The starting design was an antibody Fv modelled against the bacterial putative regulatory protein ENV51_05230. All structures and binding effects described here were predicted, and none were measured.

Target: MSSNNQLINVGFGNIVFASRIVAIAIPNSAPMKRFKEDARESGKLIDVTHGRRTRSIIITDSGHIILSAVQPETISQRIGLEASSL

Starting design: VH: QVQLQQPGAELVQPGTSVRLSCKASGYTFTSYNMHWVKQRPGQGLEWIGEINPRNGDTNYNEKFKTKATLTVDKSSSTAYMQLSSLTSEDSAVYYCTRLFDPLDGKEYWGQGTLVTVSA VL: DIQMTQSPASLSASVGETVTITCRASGNIGNELAWYQQKQGKSPQLLVYNANNLLDGVPSRFSGSESGTQYSLKINSLQPEDFGSYYCQHDGLFRTTFGSGTKLELK

Modelled complex:
């Protein structure tokens, strides 16, 4: 069961409020590469992949883009669970 | 343009150690993990491990945990792999690689260093 | 740790033939599967990522597919430049595993 106050681990102990997530996307195309660069240029890019392959693009309601090495399916499952291993 | 430069060959004696280098250029070295891959003559690819150049964190294939040590020098954008207690089983080509990320659309491999362990 | 069982180990074929190479993962890896080509004396080169996405510039005669934990690379109408070695790769979060390889040789 997800909650608006729930904290979600998006990889390597990096935390986001579940209520601030608008969408979780996969990075499969040239438009997504442009989207990433636009966010970087505007100071809205948060890269928490720790140098690993990007598996998820997390879009927040502030317009920040979080790059995560965690699969979108895993993040979605975590939204329904309270994180205890932070 | 991205390049990963490796020396072409190393001739070494059994029981010694060797340190292989991989000099990166054309990208922000600290933003991507560096991976190392072994290939014996006529054999397949074996992943050795990876290192995060920003903080030095490593992750090893268990098979290589006591054989290989990965390090970086951020000031020279160079990754290193030390192979210890060399035997003939260590004779191989060793690649450094920045593996594929779909947001970059690209991958990069060094040309490989041929290590020959002989008396 | 995920193991990748690749078959066949070697394959002889003629130009114009269609071949299929397979990998089986020992557990669920979803789309975390890539296919590499390696020509004699060269570094490996990526062909397919996310199981079925063809890298830009790779000819459309290559295709990847998945069914459960089995993954396939199909090469339609082989060309002379397609002979060499092929490897599947699981690119997991903390571990990368290559298959044992398939040597594709001209008959």
């Amino acid at each position: 069961m997800s909650s608006n106050n729930q904290l979600i681990n998006v990889g390597f102990g990096n935390i986001v409020f579940a209520s601030r997530i608008v969408a979780i996307a996969i990075p499969n195309s040239a438009p997504m590469k442009r989207f990433k660069e636009d966010a970087r240029e505007s100071g809205k890019l948060i890269d928490v992949t720790h140098g690993r392959r990007t598996r998820s693009i997390i879009i927040t309601d502030s317009g920040h883009i979080i790059l995560s090495a965690v699969q979108p399916e895993t993040i979605s499952q975590r939204i329904g669970l309270e994180a205890s291993s932070l | 343009q991205v390049q990963l430069q490796q020396p072409g060959a190393e001739l070494v004696q059994p029981g010694t150690s060797v340190r292989l280098s991989c000099k990166a250029s054309g990208y922000t070295f600290t933003s991507y993990n560096m991976h190392w891959v072994k290939q014996r003559p006529g054999q397949g690819l074996e992943w050795i491990g990876e290192i995060n150049p920003r903080n030095g964190d490593t992750n090893y294939n268990e098979k290589f945990k006591t054989k290989a040590t990965l390090t970086v020098d951020k000031s020279s954008s160079t990754a290193y792999m030390q192979l210890s207690s060399l035997t003939s089983e260590d004779s191989a080509v060793y690649y450094c690689t920045r593996l594929f990320d779909p947001l970059d659309g690209k991958e990069y491999w060094g040309q490989g260093t041929l290590v020959t362990v002989s008396a | 740790d995920i193991q990748m069982t690749q078959s066949p180990a070697s394959l002889s074929a003629s130009v114009g033939e269609t071949v299929t190479i397979t990998c089986r993962a020992s557990g669920n890896i979803g789309n975390e599967l890539a296919w590499y080509q390696q020509k004699q004396g060269k570094s490996p080169q990526l062909l397919v990522y996310n199981a079925n996405n063809l890298l830009d510039g790779v000819p459309s005669r290559f295709s990847g597919s998945e069914s459960g934990t089995q993954y396939s690379l199909k090469i339609n109408s082989l060309q002379p430049e397609d002979f060499g070695s092929y490897y599947c790769q699981h690119d997991g979060l903390f571990r990368t595993t290559f298959g044992s390889g398939t040597k594709l040789e001209l008959k």

Residues are numbered sequentially along each chain, and those labelled heavy or light belong to the antibody.

The Fv sat over the target's basic stretch from His50 to Arg55. Heavy Asn33 and Asn52 hydrogen-bonded to its backbone, heavy Asp101 held target Thr54, and heavy Glu50 and light Glu32 formed salt bridges with target Arg52 and Arg55, respectively. Alongside, heavy Pro102 and Leu103 in CDR-H3 lay against a largely hydrophobic patch. Each mutant was compared with the current lead, initially this design.

## Mutant 1

Light Glu32→Asp was a predicted winner for binding. In CDR-L1, glutamate had paired with target Arg55 and hydrogen-bonded to Gln71. Aspartate kept both bonds and added a salt bridge to target Arg53, so the shorter acid probably sat better between the arginines. This became the current lead.

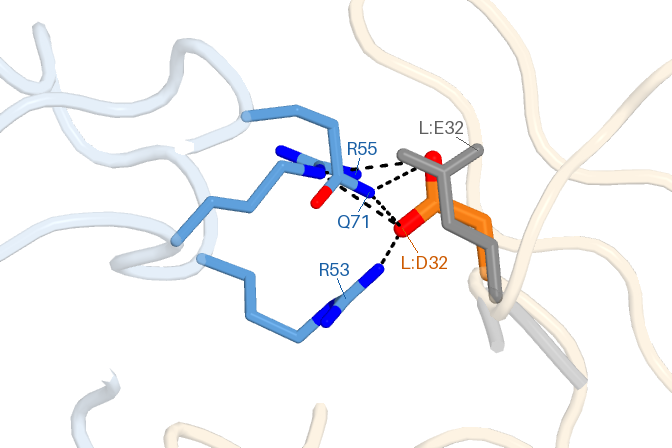
Light Glu32→Asp beside target Arg53, Arg55 and Gln71, with the old side chain gray, the new one orange and target residues blue. The close-ups each come from a single predicted structure, whose polar contacts are dashed; the description keeps to bonds found in a majority of the models.

## Mutant 2

For heavy Asn52→Tyr/Arg54→Lys, both in CDR-H2, the predicted binding outcome was a gain. Tyrosine gave up asparagine's hydrogen bond to the backbone of target His50 and lay against His50 and Gly51 instead. A flat ring may suit the surface beside a glycine. Heavy position 54 made no lasting contact either way, but neither replacement was tested alone. Both were carried forward.

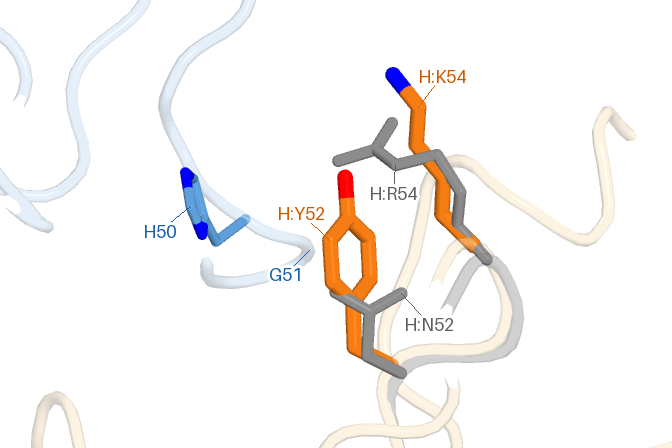
Heavy Asn52→Tyr/Arg54→Lys with target His50 and Gly51.

## Mutant 3

When heavy Asn33→Lys/light Asn53→His was introduced, predicted binding declined sharply. The CDR-H1 lysine kept the backbone bond to target Gly51 but brought a positive charge close to target Arg52, a plausible source of repulsion. Light Asp91 also shifted its bonds from target Arg53 to Arg52. Light position 53 only grazed target Asn28, before and after.

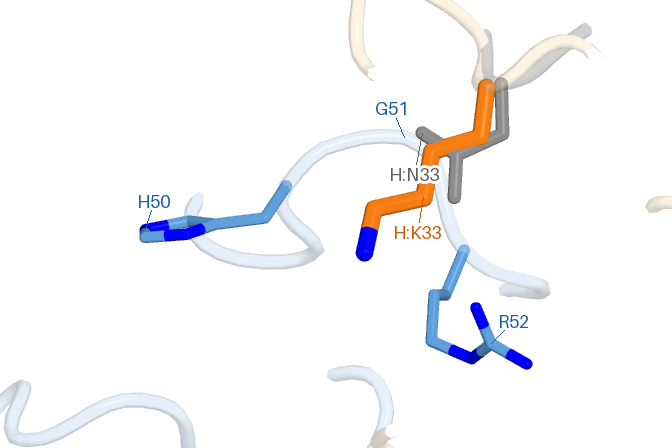
Heavy Asn33→Lys with target His50, Gly51 and Arg52.

## Mutant 4

Heavy Tyr32→Phe/light Leu93→Lys came out a loser for predicted binding. The CDR-L3 leucine had rested against target Arg52 and Ala69 and made a backbone hydrogen bond to Arg52. Lysine scarcely reached that arginine, perhaps because of their like charges, and light Phe94 lost target Phe12. Heavy position 32 remained peripheral.

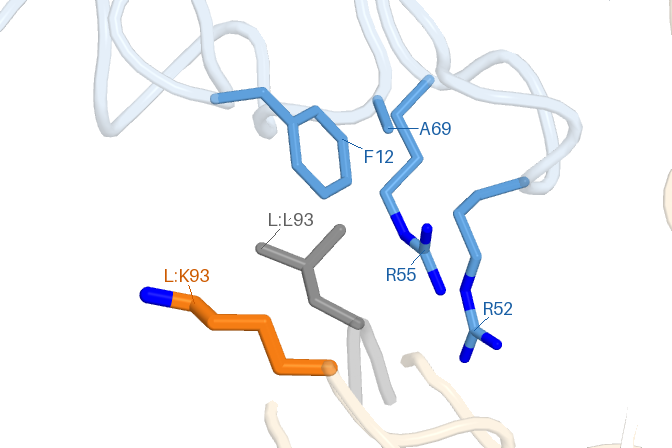
Light Leu93→Lys with target Phe12, Arg52, Arg55 and Ala69.

## Mutant 5

The computed binding outcome for heavy Asn33→Gln/Pro102→Met was a large loss. Glutamine added hydrogen bonds to target His50 and Arg52. Methionine kept proline's contact with target Pro27 but exchanged Arg53 for Asn28, while heavy Leu103 lost target Ile57. Removing the rigid proline may have loosened CDR-H3, though the pair's effects could not be separated.

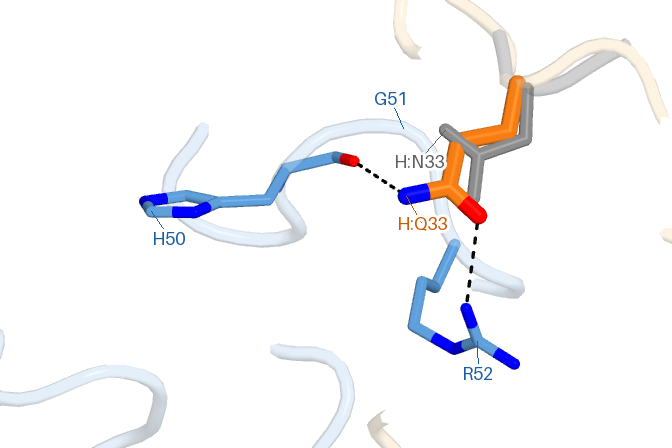
Heavy Asn33→Gln with target His50, Gly51 and Arg52.

## Mutant 6

With heavy Asp101→Thr, predicted binding fell steeply. This CDR-H3 aspartate had hydrogen-bonded to both the backbone and side chain of target Thr54. Threonine, shorter and uncharged, made neither bond and only brushed target Arg53. A salt bridge gained between heavy Asp104 and target Lys36 evidently did not compensate.

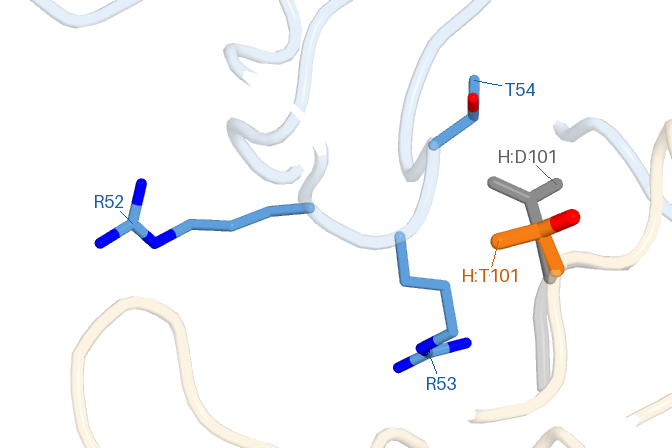
Heavy Asp101→Thr with target Arg52, Arg53 and Thr54.

## Mutant 7

Heavy Leu99→Phe/light Leu33→Asp/Tyr49→Ser/Asp91→Glu was a winner for modelled binding. In CDR-L3, glutamate retained aspartate's salt bridge to target Arg53 and backbone bond to Arg55, but lost the backbone bond to Arg53. The other three new residues, including the framework serine, had no lasting target contact. The contacts did not explain the gain, although extra negative charge might suit this basic surface. All four joined the current lead.

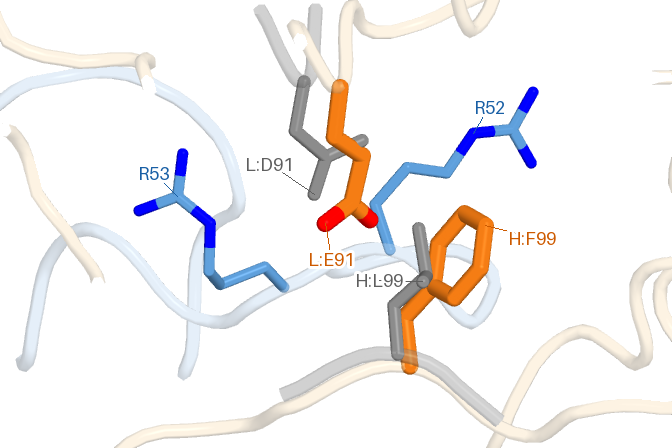
Light Asp91→Glu and heavy Leu99→Phe with target Arg52 and Arg53.

## Mutant 8

For heavy Asp101→Ile, the expected binding outcome was a loss. Isoleucine's side chain cannot hydrogen-bond, and both bonds to target Thr54 disappeared. Heavy Leu103 also withdrew from target Thr54, Ile57 and Leu67, suggesting that the aspartate helped seat the loop.

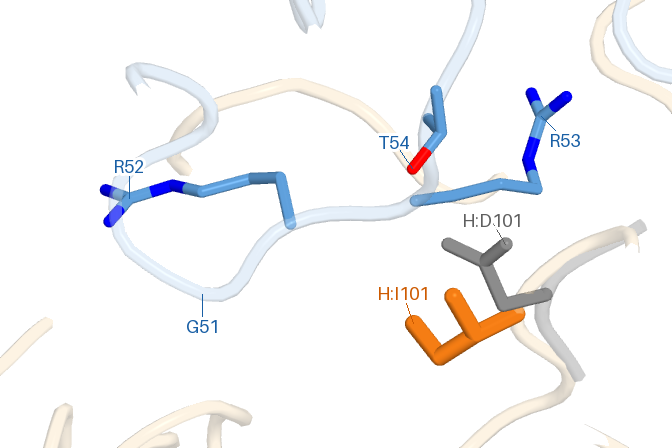
Heavy Asp101→Ile with target Gly51, Arg52, Arg53 and Thr54.

## Mutant 9

When heavy Tyr32→Trp/Pro102→Lys was introduced, modelled binding dropped greatly. Tryptophan stayed at the edge of the interface. Lysine, like the earlier methionine, touched target Pro27 and Asn28 and no longer Arg53. A flexible, positive side chain probably fitted this basic neighbourhood less well than proline, though it was not tested alone.

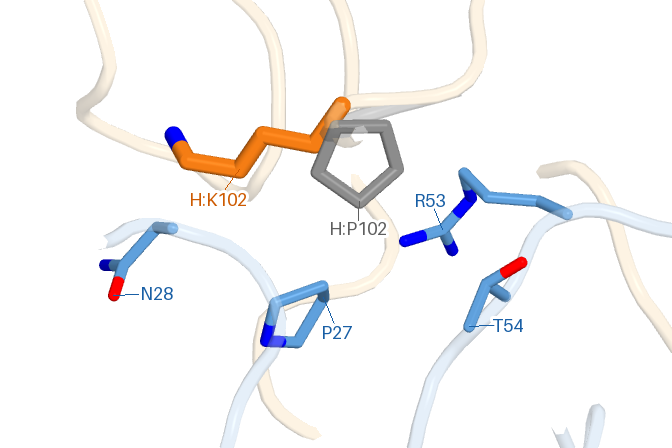
Heavy Pro102→Lys with target Pro27, Asn28, Arg53 and Thr54.

## Mutant 10

Light Asp32→Pro was predicted to be a loser for binding, by a wide margin. The salt bridges to target Arg53 and Arg55 and the hydrogen bond to Gln71 all vanished, and the Fv shifted on the target. Proline offers no charge and may also have distorted CDR-L1.

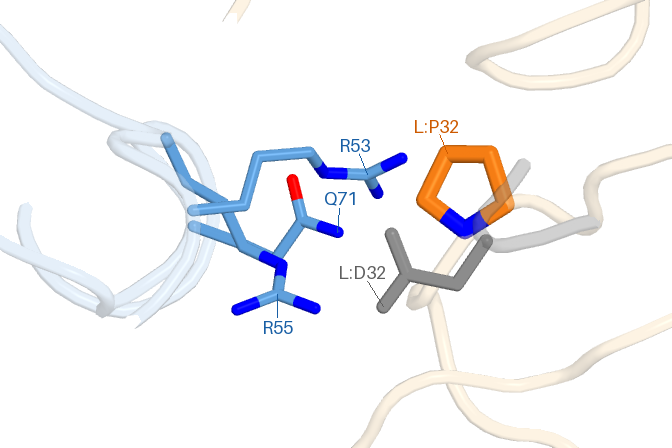
Light Asp32→Pro with target Arg53, Arg55 and Gln71.

## Mutant 11

The predicted binding outcome for heavy Ser31→Phe/Tyr32→Leu/Asn59→Lys/Pro102→Thr was a large loss. Phenylalanine reached target Arg40 and leucine remained marginal, while lysine placed a like charge near target Arg52. Threonine gained a backbone bond to target Lys36 but left Arg53, and heavy Asp101 lost both bonds to target Thr54. Repulsion and a rearranged CDR-H3 could each have contributed.

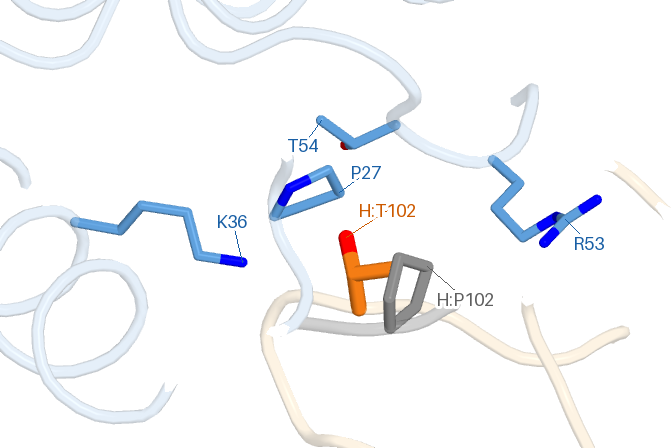
Heavy Pro102→Thr with target Pro27, Lys36, Arg53 and Thr54.

## Mutant 12

With heavy Ser31→Asn/Phe100→Gln, computed binding declined sharply. Before and after, position 31 only skimmed target Gly51 and position 100 only skimmed target Arg53, so the contacts left the result unexplained. The aromatic ring may have supported CDR-H3 from within.

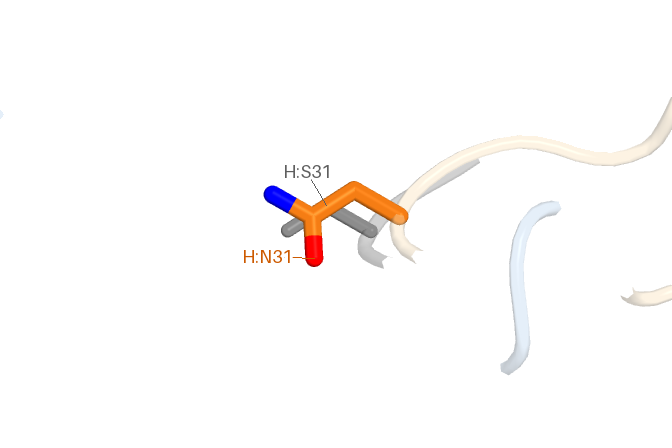
Heavy Ser31→Asn, with no target residue near enough to be drawn.

## Mutant 13

Heavy Asp101→Ser/Leu103→Asn/light Asp32→Asn/Glu91→Ile was a decided loser for predicted binding. The Fv could not be placed reliably, so its new contacts were unknown. The mutant removed three acids that had engaged target Arg53, Thr54 and Arg55, along with the leucine covering the hydrophobic patch. No single replacement could be blamed.

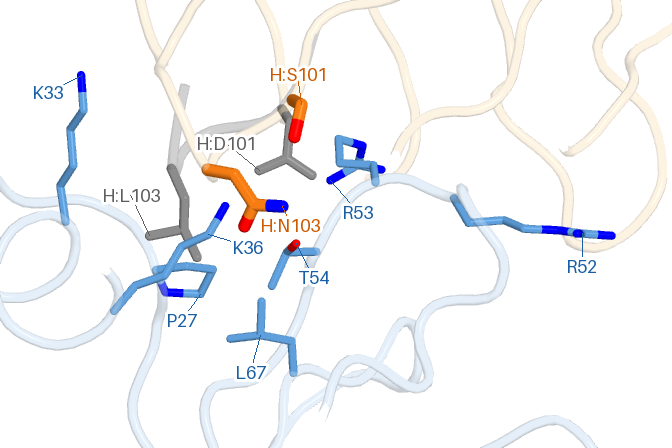
Heavy Leu103→Asn/Asp101→Ser, laid onto the earlier design's pose, with target Pro27, Lys33, Lys36, Arg52, Arg53, Thr54 and Leu67.

## Mutant 14

For heavy Tyr32→Phe/Glu50→Leu, the modelled binding outcome was a wash. Leucine in CDR-H2 lost glutamate's salt bridge to target Arg52, but heavy Asn59 and light Leu93 picked up contacts with that arginine and may have compensated. Phenylalanine again stayed peripheral, hinting that the light-chain lysine had caused the loss in mutant 4. The current lead was unchanged.

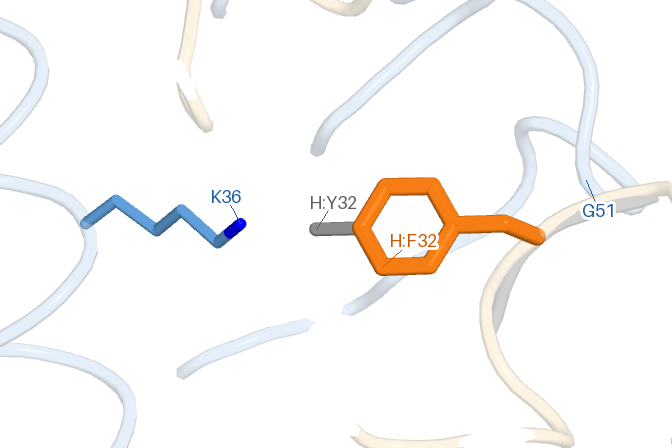
Heavy Tyr32→Phe with target Lys36 and Gly51.

## Mutant 15

When heavy Tyr52→Trp was introduced, predicted binding held steady. Both rings lay against target His50 and Gly51, so an aromatic face seemed sufficient and extra size brought no benefit. Tyrosine was retained.

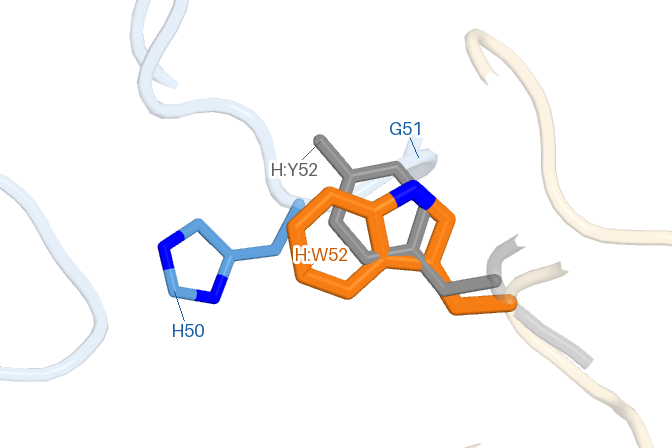
Heavy Tyr52→Trp with target His50 and Gly51.

## Mutant 16

Heavy Phe100→Trp was neutral for computed binding. The larger ring made fuller contact with target Arg53, and heavy Pro102 reached target Thr54. Tolerance of another aromatic was consistent with a loop-supporting role, but the replacement was not kept.

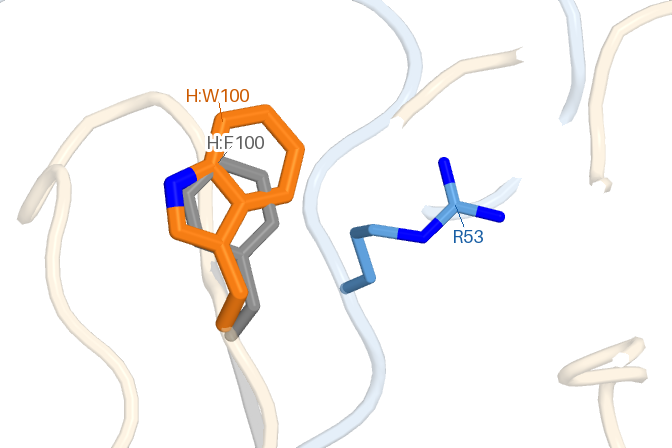
Heavy Phe100→Trp with target Arg53.

## Mutant 17

The expected binding outcome for light Asn50→Asp was a wash. The CDR-L2 asparagine had hardly reached target Arg53, whereas aspartate formed a salt bridge with it and a hydrogen bond to target Asn28. Light Glu91 lost its own bridge to that arginine, so one acid apparently just displaced another. The current lead stood.

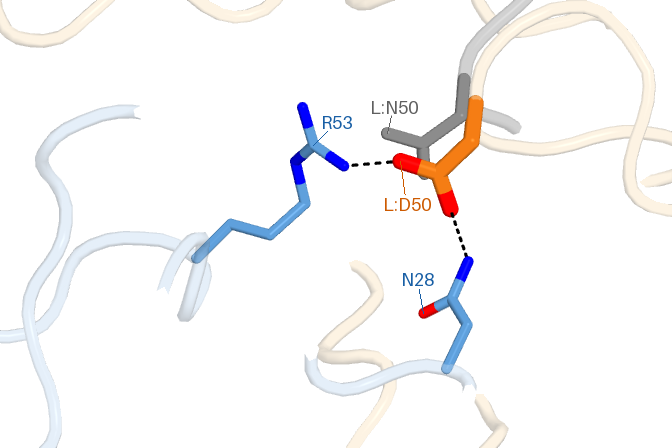
Light Asn50→Asp with target Asn28 and Arg53.

## Mutant 18

With heavy Tyr32→Leu/light Asp32→Tyr, predicted binding declined. The light-chain tyrosine lay against target Arg53, Arg55 and Gln71 without aspartate's salt bridges or hydrogen bond, and heavy Asp101 lost its hold on target Thr54. The heavy-chain leucine was marginal. Ring contact probably substituted poorly for charge, although the heavy Asp101 bonds had also broken in mutant 11, which shared that leucine.

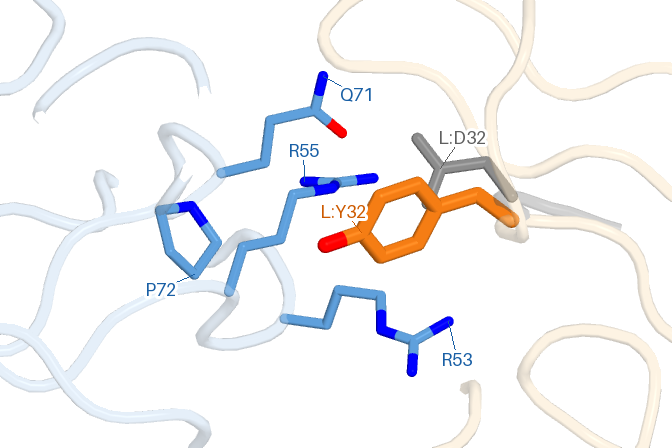
Light Asp32→Tyr with target Arg53, Arg55, Gln71 and Pro72.

## The resulting design

The best design overall was mutant 7, carrying heavy Asn52→Tyr/Arg54→Lys/Leu99→Phe and light Glu32→Asp/Leu33→Asp/Tyr49→Ser/Asp91→Glu. It was predicted to bind far better than the starting design, with a confidently modelled interface.

Final design: VH: QVQLQQPGAELVQPGTSVRLSCKASGYTFTSYNMHWVKQRPGQGLEWIGEIYPKNGDTNYNEKFKTKATLTVDKSSSTAYMQLSSLTSEDSAVYYCTRFFDPLDGKEYWGQGTLVTVSA VL: DIQMTQSPASLSASVGETVTITCRASGNIGNDDAWYQQKQGKSPQLLVSNANNLLDGVPSRFSGSESGTQYSLKINSLQPEDFGSYYCQHEGLFRTTFGSGTKLELK

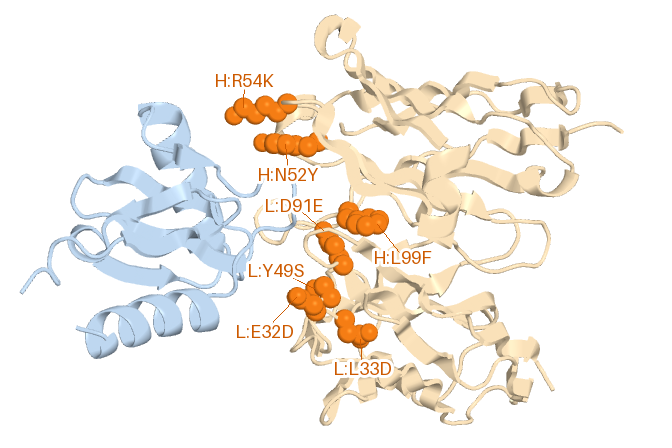
The whole final complex, with the target pale blue, the binder pale orange and side chains that differ from the start as orange spheres.

## What the target wants

The predictions favored well-placed acids against the target's basic stretch. Single replacements gave the clearest support to light Asp32, bridging target Arg53 and Arg55, and heavy Asp101, bonding to target Thr54. Light Glu91 also paired with target Arg53, where a further acid added nothing. The bridge from heavy Glu50 to target Arg52 appeared replaceable.

Around these charges, the models favored an aromatic ring at heavy 52 over target His50 and Gly51, and probably another at heavy 100. Heavy Leu103 supplied the broadest contact, spanning target Pro27, Met32, Lys36, Thr54, Ile57 and Leu67, while light Leu93 and Phe94 covered target Ala69 and Phe12. Heavy Asn33 and Pro102 seemed best left alone, though they were only ever replaced in combination.

The predictions argued against removing the acid at light 32 or heavy 101, putting lysine near target Arg52 or Arg53, and trading the CDR-H3 proline for a more flexible residue.